Engineer: The target is a NIPSNAP family protein from Chryseobacterium: MYEISKENKQIFLDRFRDHALRIMKKYSFTIVSIWESEFNEKTEFVYLLEWKDENVMKTAWQGFMTDKEWKDIKMQTAKQYGNFVNEIEDRILKLTDFSPEKRLLK

The starting binder is this nanobody: DVQLQASGGGSVQAGGSLRLSCVASQNILEFPLLGWYRQVPGSQRERVALIIDGGAIIAGSVEGRFTISRDNAKNSIYLQMNNLKPEDSAVYYCRASFGFTYWGQGTQVTVSS

Here is the predicted structure of the unmutated complex.
Amino acid sequence: MYEISKENKQIFLDRFRDHALRIMKKYSFTIVSIWESEFNEKTEFVYLLEWKDENVMKTAWQGFMTDKEWKDIKMQTAKQYGNFVNEIEDRILKLTDFSPEKRLLK
Amino acid sequence: DVQLQASGGGSVQAGGSLRLSCVASQNILEFPLLGWYRQVPGSQRERVALIIDGGAIIAGSVEGRFTISRDNAKNSIYLQMNNLKPEDSAVYYCRASFGFTYWGQGTQVTVSS
Repeated sequence: MYEISKENKQIFLDRFRDHALRIMKKYSFTIVSIWESEFNEKTEFVYLLEWKDENVMKTAWQGFMTDKEWKDIKMQTAKQYGNFVNEIEDRILKLTDFSPEKRLLK
Repeated sequence: DVQLQASGGGSVQAGGSLRLSCVASQNILEFPLLGWYRQVPGSQRERVALIIDGGAIIAGSVEGRFTISRDNAKNSIYLQMNNLKPEDSAVYYCRASFGFTYWGQGTQVTVSS
């Protein structure tokens, strides 16, 4: 979950849609769904990832975070528009054996 | 796994300076969030200074007094704290996040009048 600035929300969304999704796929990210919300006057962007295990997750994130194209895009948007991410919260969720789906992607 | 070791805390008179260090067991400098939080007993952890998404955020209460930096060669992040005030007394925690959050063990800062 990302808390983003309300003023620059669309710029963040456009950057994710046009660049982050494509680059994440290069590192074998499995994105289940992507949401936005307004809660307690906070603008939030939420996405759910599915991983085989924690080691696969860590390897993929390391690759994505060190990707030269992605780093350049983040730097350029920060220079042009300032900071638009105020907080990052993440959690590891364990799928229960009574979930309707054993894997969230079709 | 990533381990974060925070150090540099201590006791100082008001108006003094301290430099906190956080050394990571592996390269964290490309993580989307690096920074410092602080906590007074009975309160929630609060943001102090972050390097986040290619930019920096400094809490208003410490703006102009605290500076966050990083050292690629030492795989470390730092918090330079100048003109310290008694209300800055807290346990300071470093954080690194990249889809999983790692916290340092904390370092105590005590500022006396």

Analyst: Every structure and binding outcome here is computed by a model rather than measured.

Engineer: Numbering sequentially along each chain, the first trial gives the binder asparagine in place of Glu30 and glutamine in place of Pro32, both in CDR1. What happens?

Analyst: The pair comes out ahead in the prediction and becomes the current lead. The starting binder has no reliable placement, whereas now Asn30 rests against target Thr66, and Gln32 hydrogen-bonds to target Tyr2 while touching Met65 and Ile88. Removing a charge or freeing the backbone from proline could help, but the effects cannot be separated.

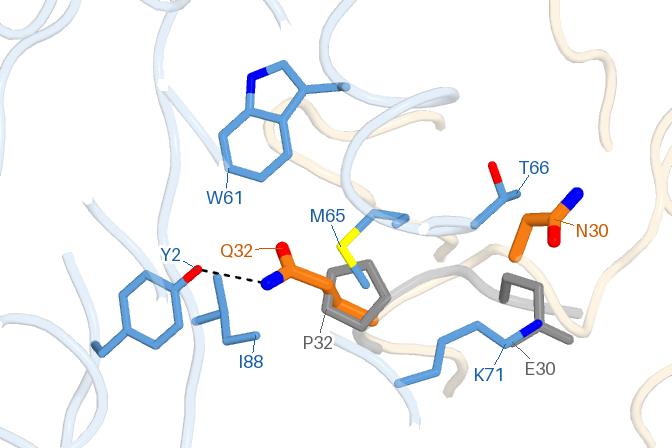
Asparagine replaces Glu30 and glutamine replaces Pro32 near target Tyr2, Met65 and Thr66, with old side chains gray, new ones orange and target residues blue. Here and below, any dashes link polar atoms that lie close in one sampled model; the text follows the consensus of the predictions, so the two can differ.

Engineer: What about phenylalanine in place of Asn30, with asparagine in place of Ser97 in CDR3?

Analyst: The prediction is about level, so neither is kept. Phe30 reaches target Gln62 as well as Thr66, and Asn97 hydrogen-bonds to target Asp90 as serine does. Binder Asp53 gains a salt bridge to target Arg15, but binder Asp1 approaches the like-charged target Glu54, perhaps offsetting it.

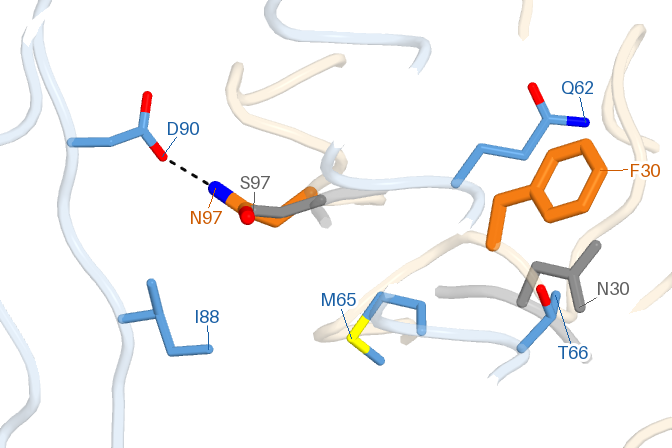
Phenylalanine replaces Asn30 and asparagine replaces Ser97, near target Gln62, Thr66 and Asp90.

Engineer: And isoleucine in place of Leu33 in CDR1, plus phenylalanine in place of Leu50 in CDR2?

Analyst: They roughly tie with the current lead in silico and are dropped. Ile33 keeps the contact with target Ile88 and adds Glu87, while position 50 only grazes the target with either side chain. CDR1 trades contacts, with binder Phe31 meeting target Met65 and binder Gln32 losing target Tyr2 and Met65.

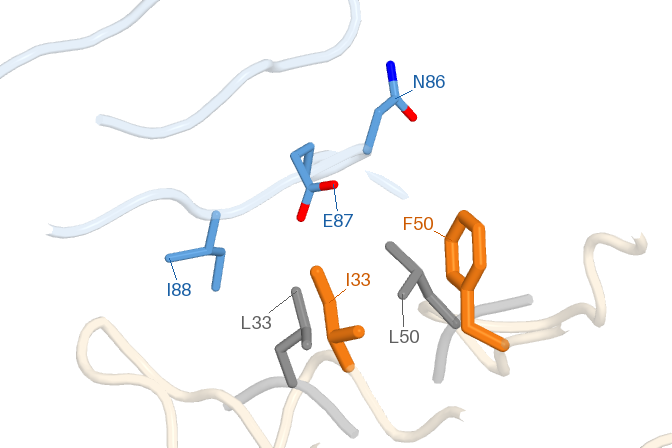
Isoleucine replaces Leu33 and phenylalanine replaces Leu50, beside target Asn86, Glu87 and Ile88.

Engineer: How does aspartate in place of Gly55 in CDR2 fare alongside tyrosine in place of Thr101 in CDR3?

Analyst: This variant underperforms in silico and is set aside. Gly55 only brushes target Asn83, whereas Asp55 forms a salt bridge with target Lys74. But Thr101 holds target Asp90 through both backbone and side chain, and tyrosine bonds only to that residue's backbone. The binder also shifts, losing its Asp1 salt bridge to target Lys58. These losses may outweigh the new charge pair.

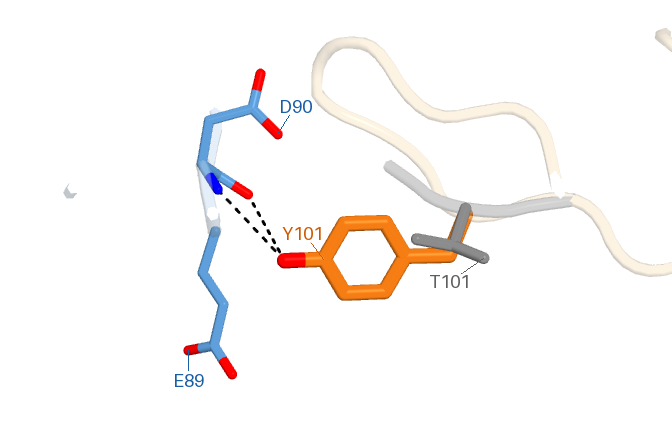
Tyrosine replaces Thr101 near target Glu89 and Asp90, with the old binder laid onto the new pose.

Engineer: What does tyrosine in place of Phe100 do in CDR3?

Analyst: It leaves the prediction about unchanged, so phenylalanine stays. Phe100 lies against target Met57, Lys58 and Trp61, and tyrosine against Met57 and Ile92. The added hydroxyl finds no hydrogen-bond partner on the target.

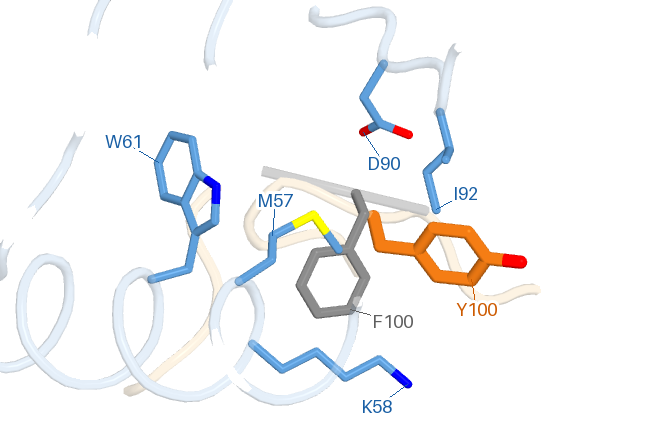
Tyrosine replaces Phe100 among target Met57, Lys58, Trp61 and Ile92.

Engineer: Suppose the binder has leucine in place of both Ser97 and Phe100?

Analyst: That outperforms the current lead in silico, and both substitutions carry forward. Position 97 exchanges its hydrogen bond to target Asp90 for packing against Ile88 and Asp90. Leu100 keeps target Met57 and Lys58 and swaps Trp61 for Ile92. Aliphatic side chains plausibly fit these partly nonpolar surfaces, though neither leucine can take the credit alone.

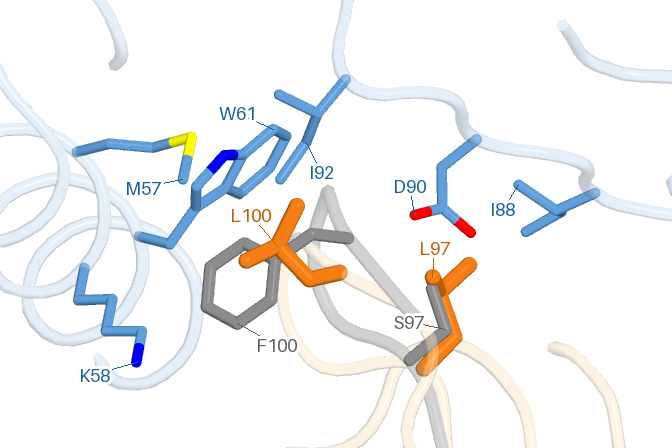
Leucines replace Ser97 and Phe100, near target Met57, Lys58, Ile88, Asp90 and Ile92.

Engineer: In CDR2, what comes of glutamate in place of Asp53 and serine in place of Ile57?

Analyst: Together they come out ahead in the prediction and join the current lead. Asp53 only skims the target, while Glu53 forms a salt bridge with target Arg15 and leans on Lys74. Ser57 keeps isoleucine's contact with target Asn86 and adds a hydrogen bond to its backbone. Either new polar interaction could account for the gain.

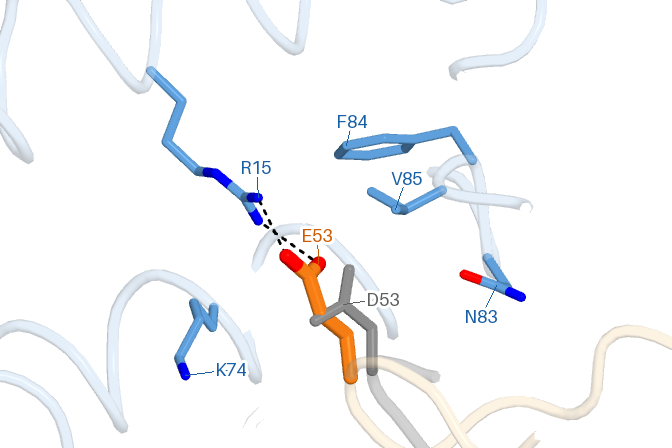
Glutamate replaces Asp53 near target Arg15 and Lys74.

Engineer: Next is histidine in place of Gln32, with aspartate in place of Tyr102 in CDR3.

Analyst: The design comes out behind in the prediction and is not kept. Gln32 now sits against target Trp61 and Met65; histidine gives up Trp61 but touches Ile88 and hydrogen-bonds to Tyr2. Asp102 loses tyrosine's faint contact with target Lys58. Binder Asp1 also nears target Glu54, which may repel it, but the contacts do not clearly explain the decline.

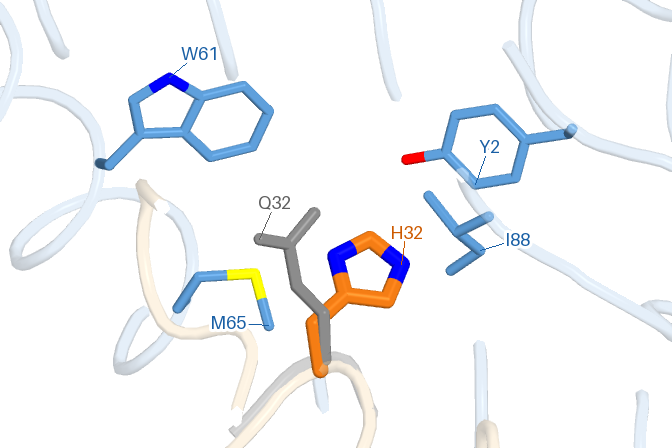
Histidine replaces Gln32 among target Tyr2, Trp61, Met65 and Ile88.

Engineer: What about glutamate in place of Leu33 and isoleucine in place of Arg95 in CDR3?

Analyst: They underperform in silico, so the current lead stands. Arg95 forms salt bridges with target Glu87 and Asp90 and hydrogen-bonds to the Ile88 backbone, while isoleucine makes no lasting contact. Glu33 trades packing against target Ile88 for a bond to its backbone. Removing a positive charge and adding a negative one probably suits this acidic strand poorly.

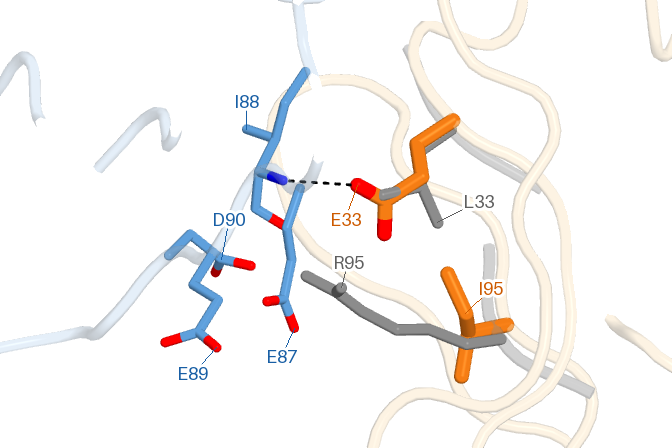
Isoleucine replaces Arg95 and glutamate replaces Leu33, beside target Glu87, Ile88 and Asp90.

Engineer: And leucine in place of Phe98 in CDR3?

Analyst: Leucine comes out ahead in the prediction and is carried forward. It retains phenylalanine's contacts with target Gln62 and Met65 and adds Trp61. As the only substitution, it earns the credit, perhaps because a smaller, branched side chain settles against this helix better than a flat ring.

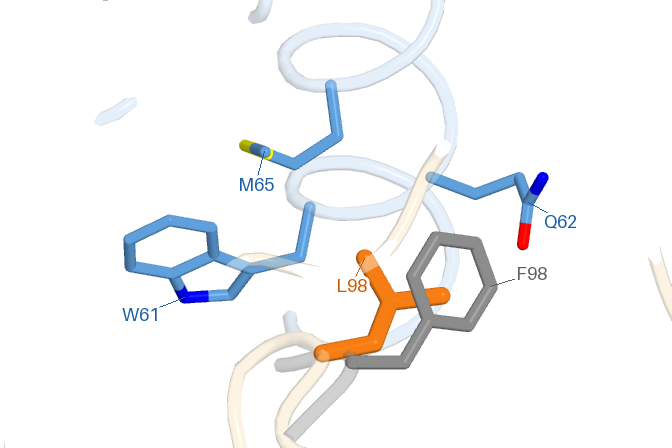
Leucine replaces Phe98 against target Trp61, Gln62 and Met65.

Engineer: How about tyrosine in place of Arg95 with tryptophan in place of Tyr102?

Analyst: In silico, the pair underperforms by a wide margin and is discarded. Trp102 meets target Lys58 more fully than tyrosine does, but Tyr95 replaces none of arginine's bonds. Binder Tyr37 and Leu50 also lose target Glu87, and the binder's Thr101 backbone lets go of target Asp90.

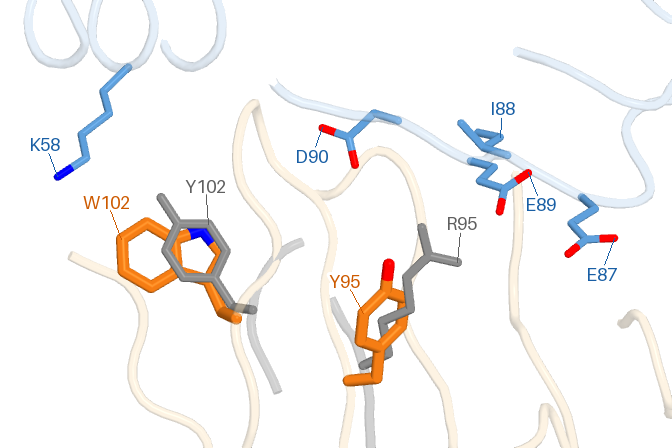
Tyrosine replaces Arg95 and tryptophan replaces Tyr102, near target Lys58, Glu87 and Asp90.

Engineer: What does tryptophan in place of Arg95 do by itself?

Analyst: It comes out far behind in the prediction, so arginine stays. Trp95 has no stable target contact, and the same neighboring interactions disappear. A new salt bridge from binder Arg47 to target Glu87 does not compensate. This isolates position 95 and suggests that arginine both pairs with the acidic strand and keeps nearby binder residues engaged.

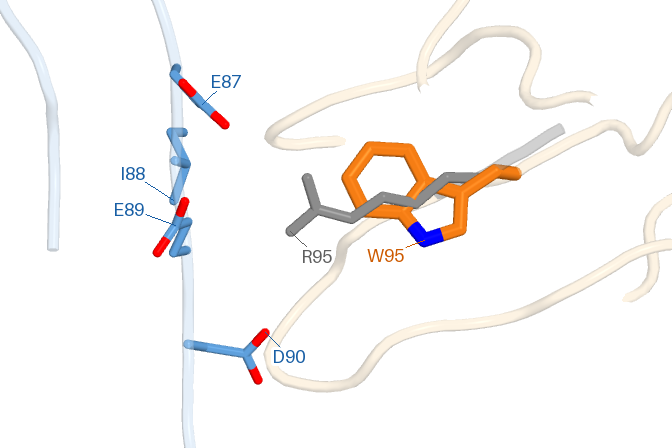
Tryptophan replaces Arg95 beside target Glu87, Ile88 and Asp90.

Engineer: What follows from proline in place of Gly55 and histidine in place of Tyr102?

Analyst: The prediction hardly moves, and neither is adopted. Proline, which lacks a backbone NH, exchanges glycine's hydrogen bond to target Asn83 for packing against Gly82 and Asn83. His102 loses only a marginal contact with target Lys58.

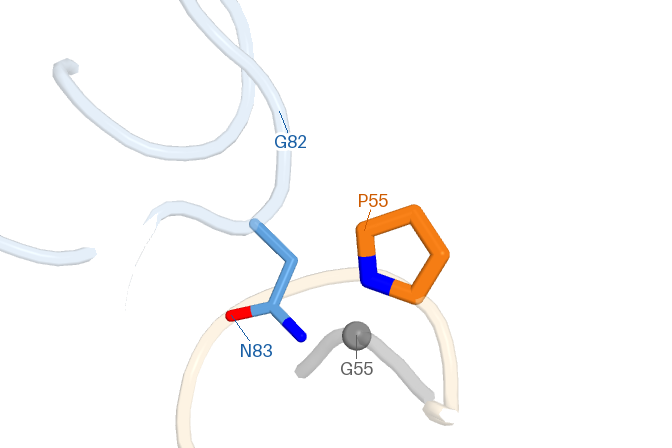
Proline replaces Gly55 near target Gly82 and Asn83.

Engineer: And isoleucine in place of Glu53, with arginine in place of Leu97?

Analyst: That combination underperforms heavily in silico and is rejected. Ile53 touches target Lys74 and Met75 but cannot keep the salt bridge to Arg15. Arg97 preserves leucine's packing and pairs with target Asp90, yet binder Arg95 loses its own bridge there, suggesting that the arginines compete. Either substitution could be responsible.

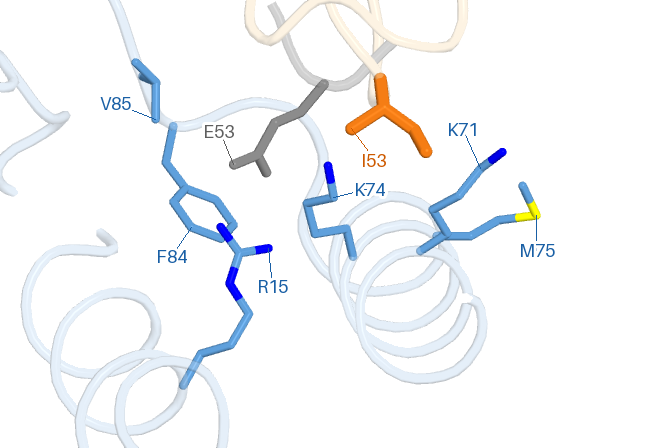
Isoleucine replaces Glu53 near target Arg15, Lys74 and Met75.

Engineer: What about isoleucine in place of Leu34 in CDR1, plus valine in place of Gly55?

Analyst: The result is about even in silico, leaving the current lead unchanged. Neither residue at position 34 steadily engages the target. Val55 rests on target Asn83 instead of hydrogen-bonding to it, apparently a fair exchange.

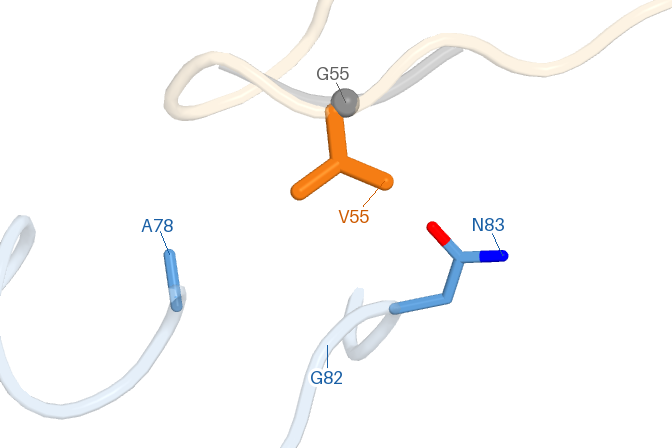
Valine replaces Gly55 near target Ala78, Gly82 and Asn83.

Engineer: How does serine in place of Gln26 in CDR1 do with tyrosine in place of Thr101?

Analyst: The pair comes out behind in the prediction and is dropped. Ser26 loses only a glancing contact with target Gln62. Tyr101 replaces threonine's bonds to target Asp90 with packing there and bonds to the Ile88 and Asp90 backbone. Meanwhile, binder Arg95 loses target Glu87 and Ile88. Both trials containing Tyr101 fall behind, so the bulky ring may disturb the fit along this strand, though it never appears alone.

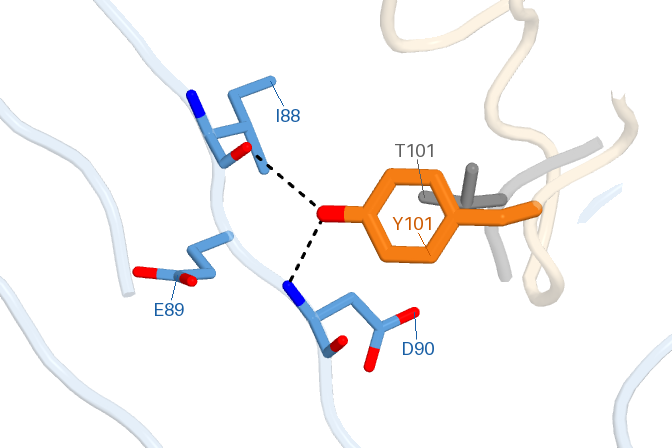
Tyrosine replaces Thr101 beside target Ile88, Glu89 and Asp90.

Engineer: And aspartate in place of both Asn30 and Glu53?

Analyst: It roughly matches the current lead in the prediction and is not taken up. Asp30 keeps target Thr66 and adds a hydrogen bond to Gln62. Asp53 reproduces glutamate's contacts with target Arg15 and Lys74, so in this setting charge seems to matter more than length.

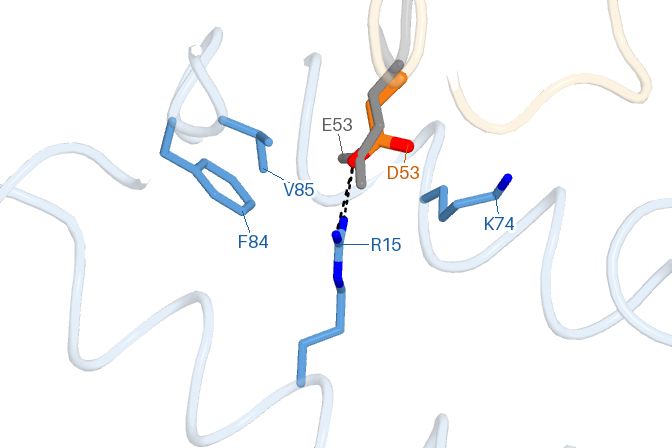
Aspartate replaces Glu53 near target Arg15 and Lys74.

Engineer: Which design is best overall?

Analyst: The current lead, carrying Asn30, Gln32, Glu53, Ser57, Leu97, Leu98 and Leu100. It comes out far ahead of the start in the prediction, with a confidently modelled interface: DVQLQASGGGSVQAGGSLRLSCVASQNILNFQLLGWYRQVPGSQRERVALIIEGGASIAGSVEGRFTISRDNAKNSIYLQMNNLKPEDSAVYYCRALLGLTYWGQGTQVTVSS

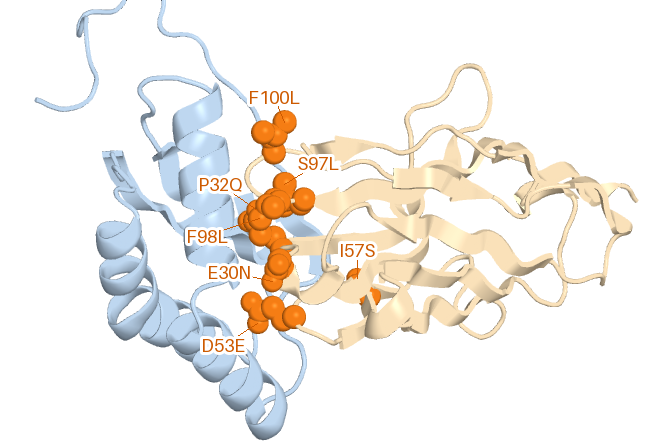
The whole final complex is shown with the target pale blue, the binder pale orange and side chains that differ from the start as orange spheres.

Engineer: What does this target want from a binder?

Analyst: The predictions favor a polar grip on the target strand around Glu87 and the adjoining Asp90. Binder Arg95 is central, supported by hydrogen bonds from Tyr37, Ser57 and Thr101, while binder Leu33, Ile52 and Leu97 cover target Ile88. Against the target helix from Met57 to Thr66, they favor leucines at binder positions 98 and 100, with Asn30 and Gln32 alongside. An acidic side chain at binder position 53 suits target Arg15, and position 55 appears to tolerate proline or valine.

Above all, the predictions argue against aromatic or aliphatic replacements for binder Arg95. Less certainly, since these come in pairs, they disfavor tyrosine at 101, an acid at 33, a nonpolar residue at 53 and a competing arginine at 97.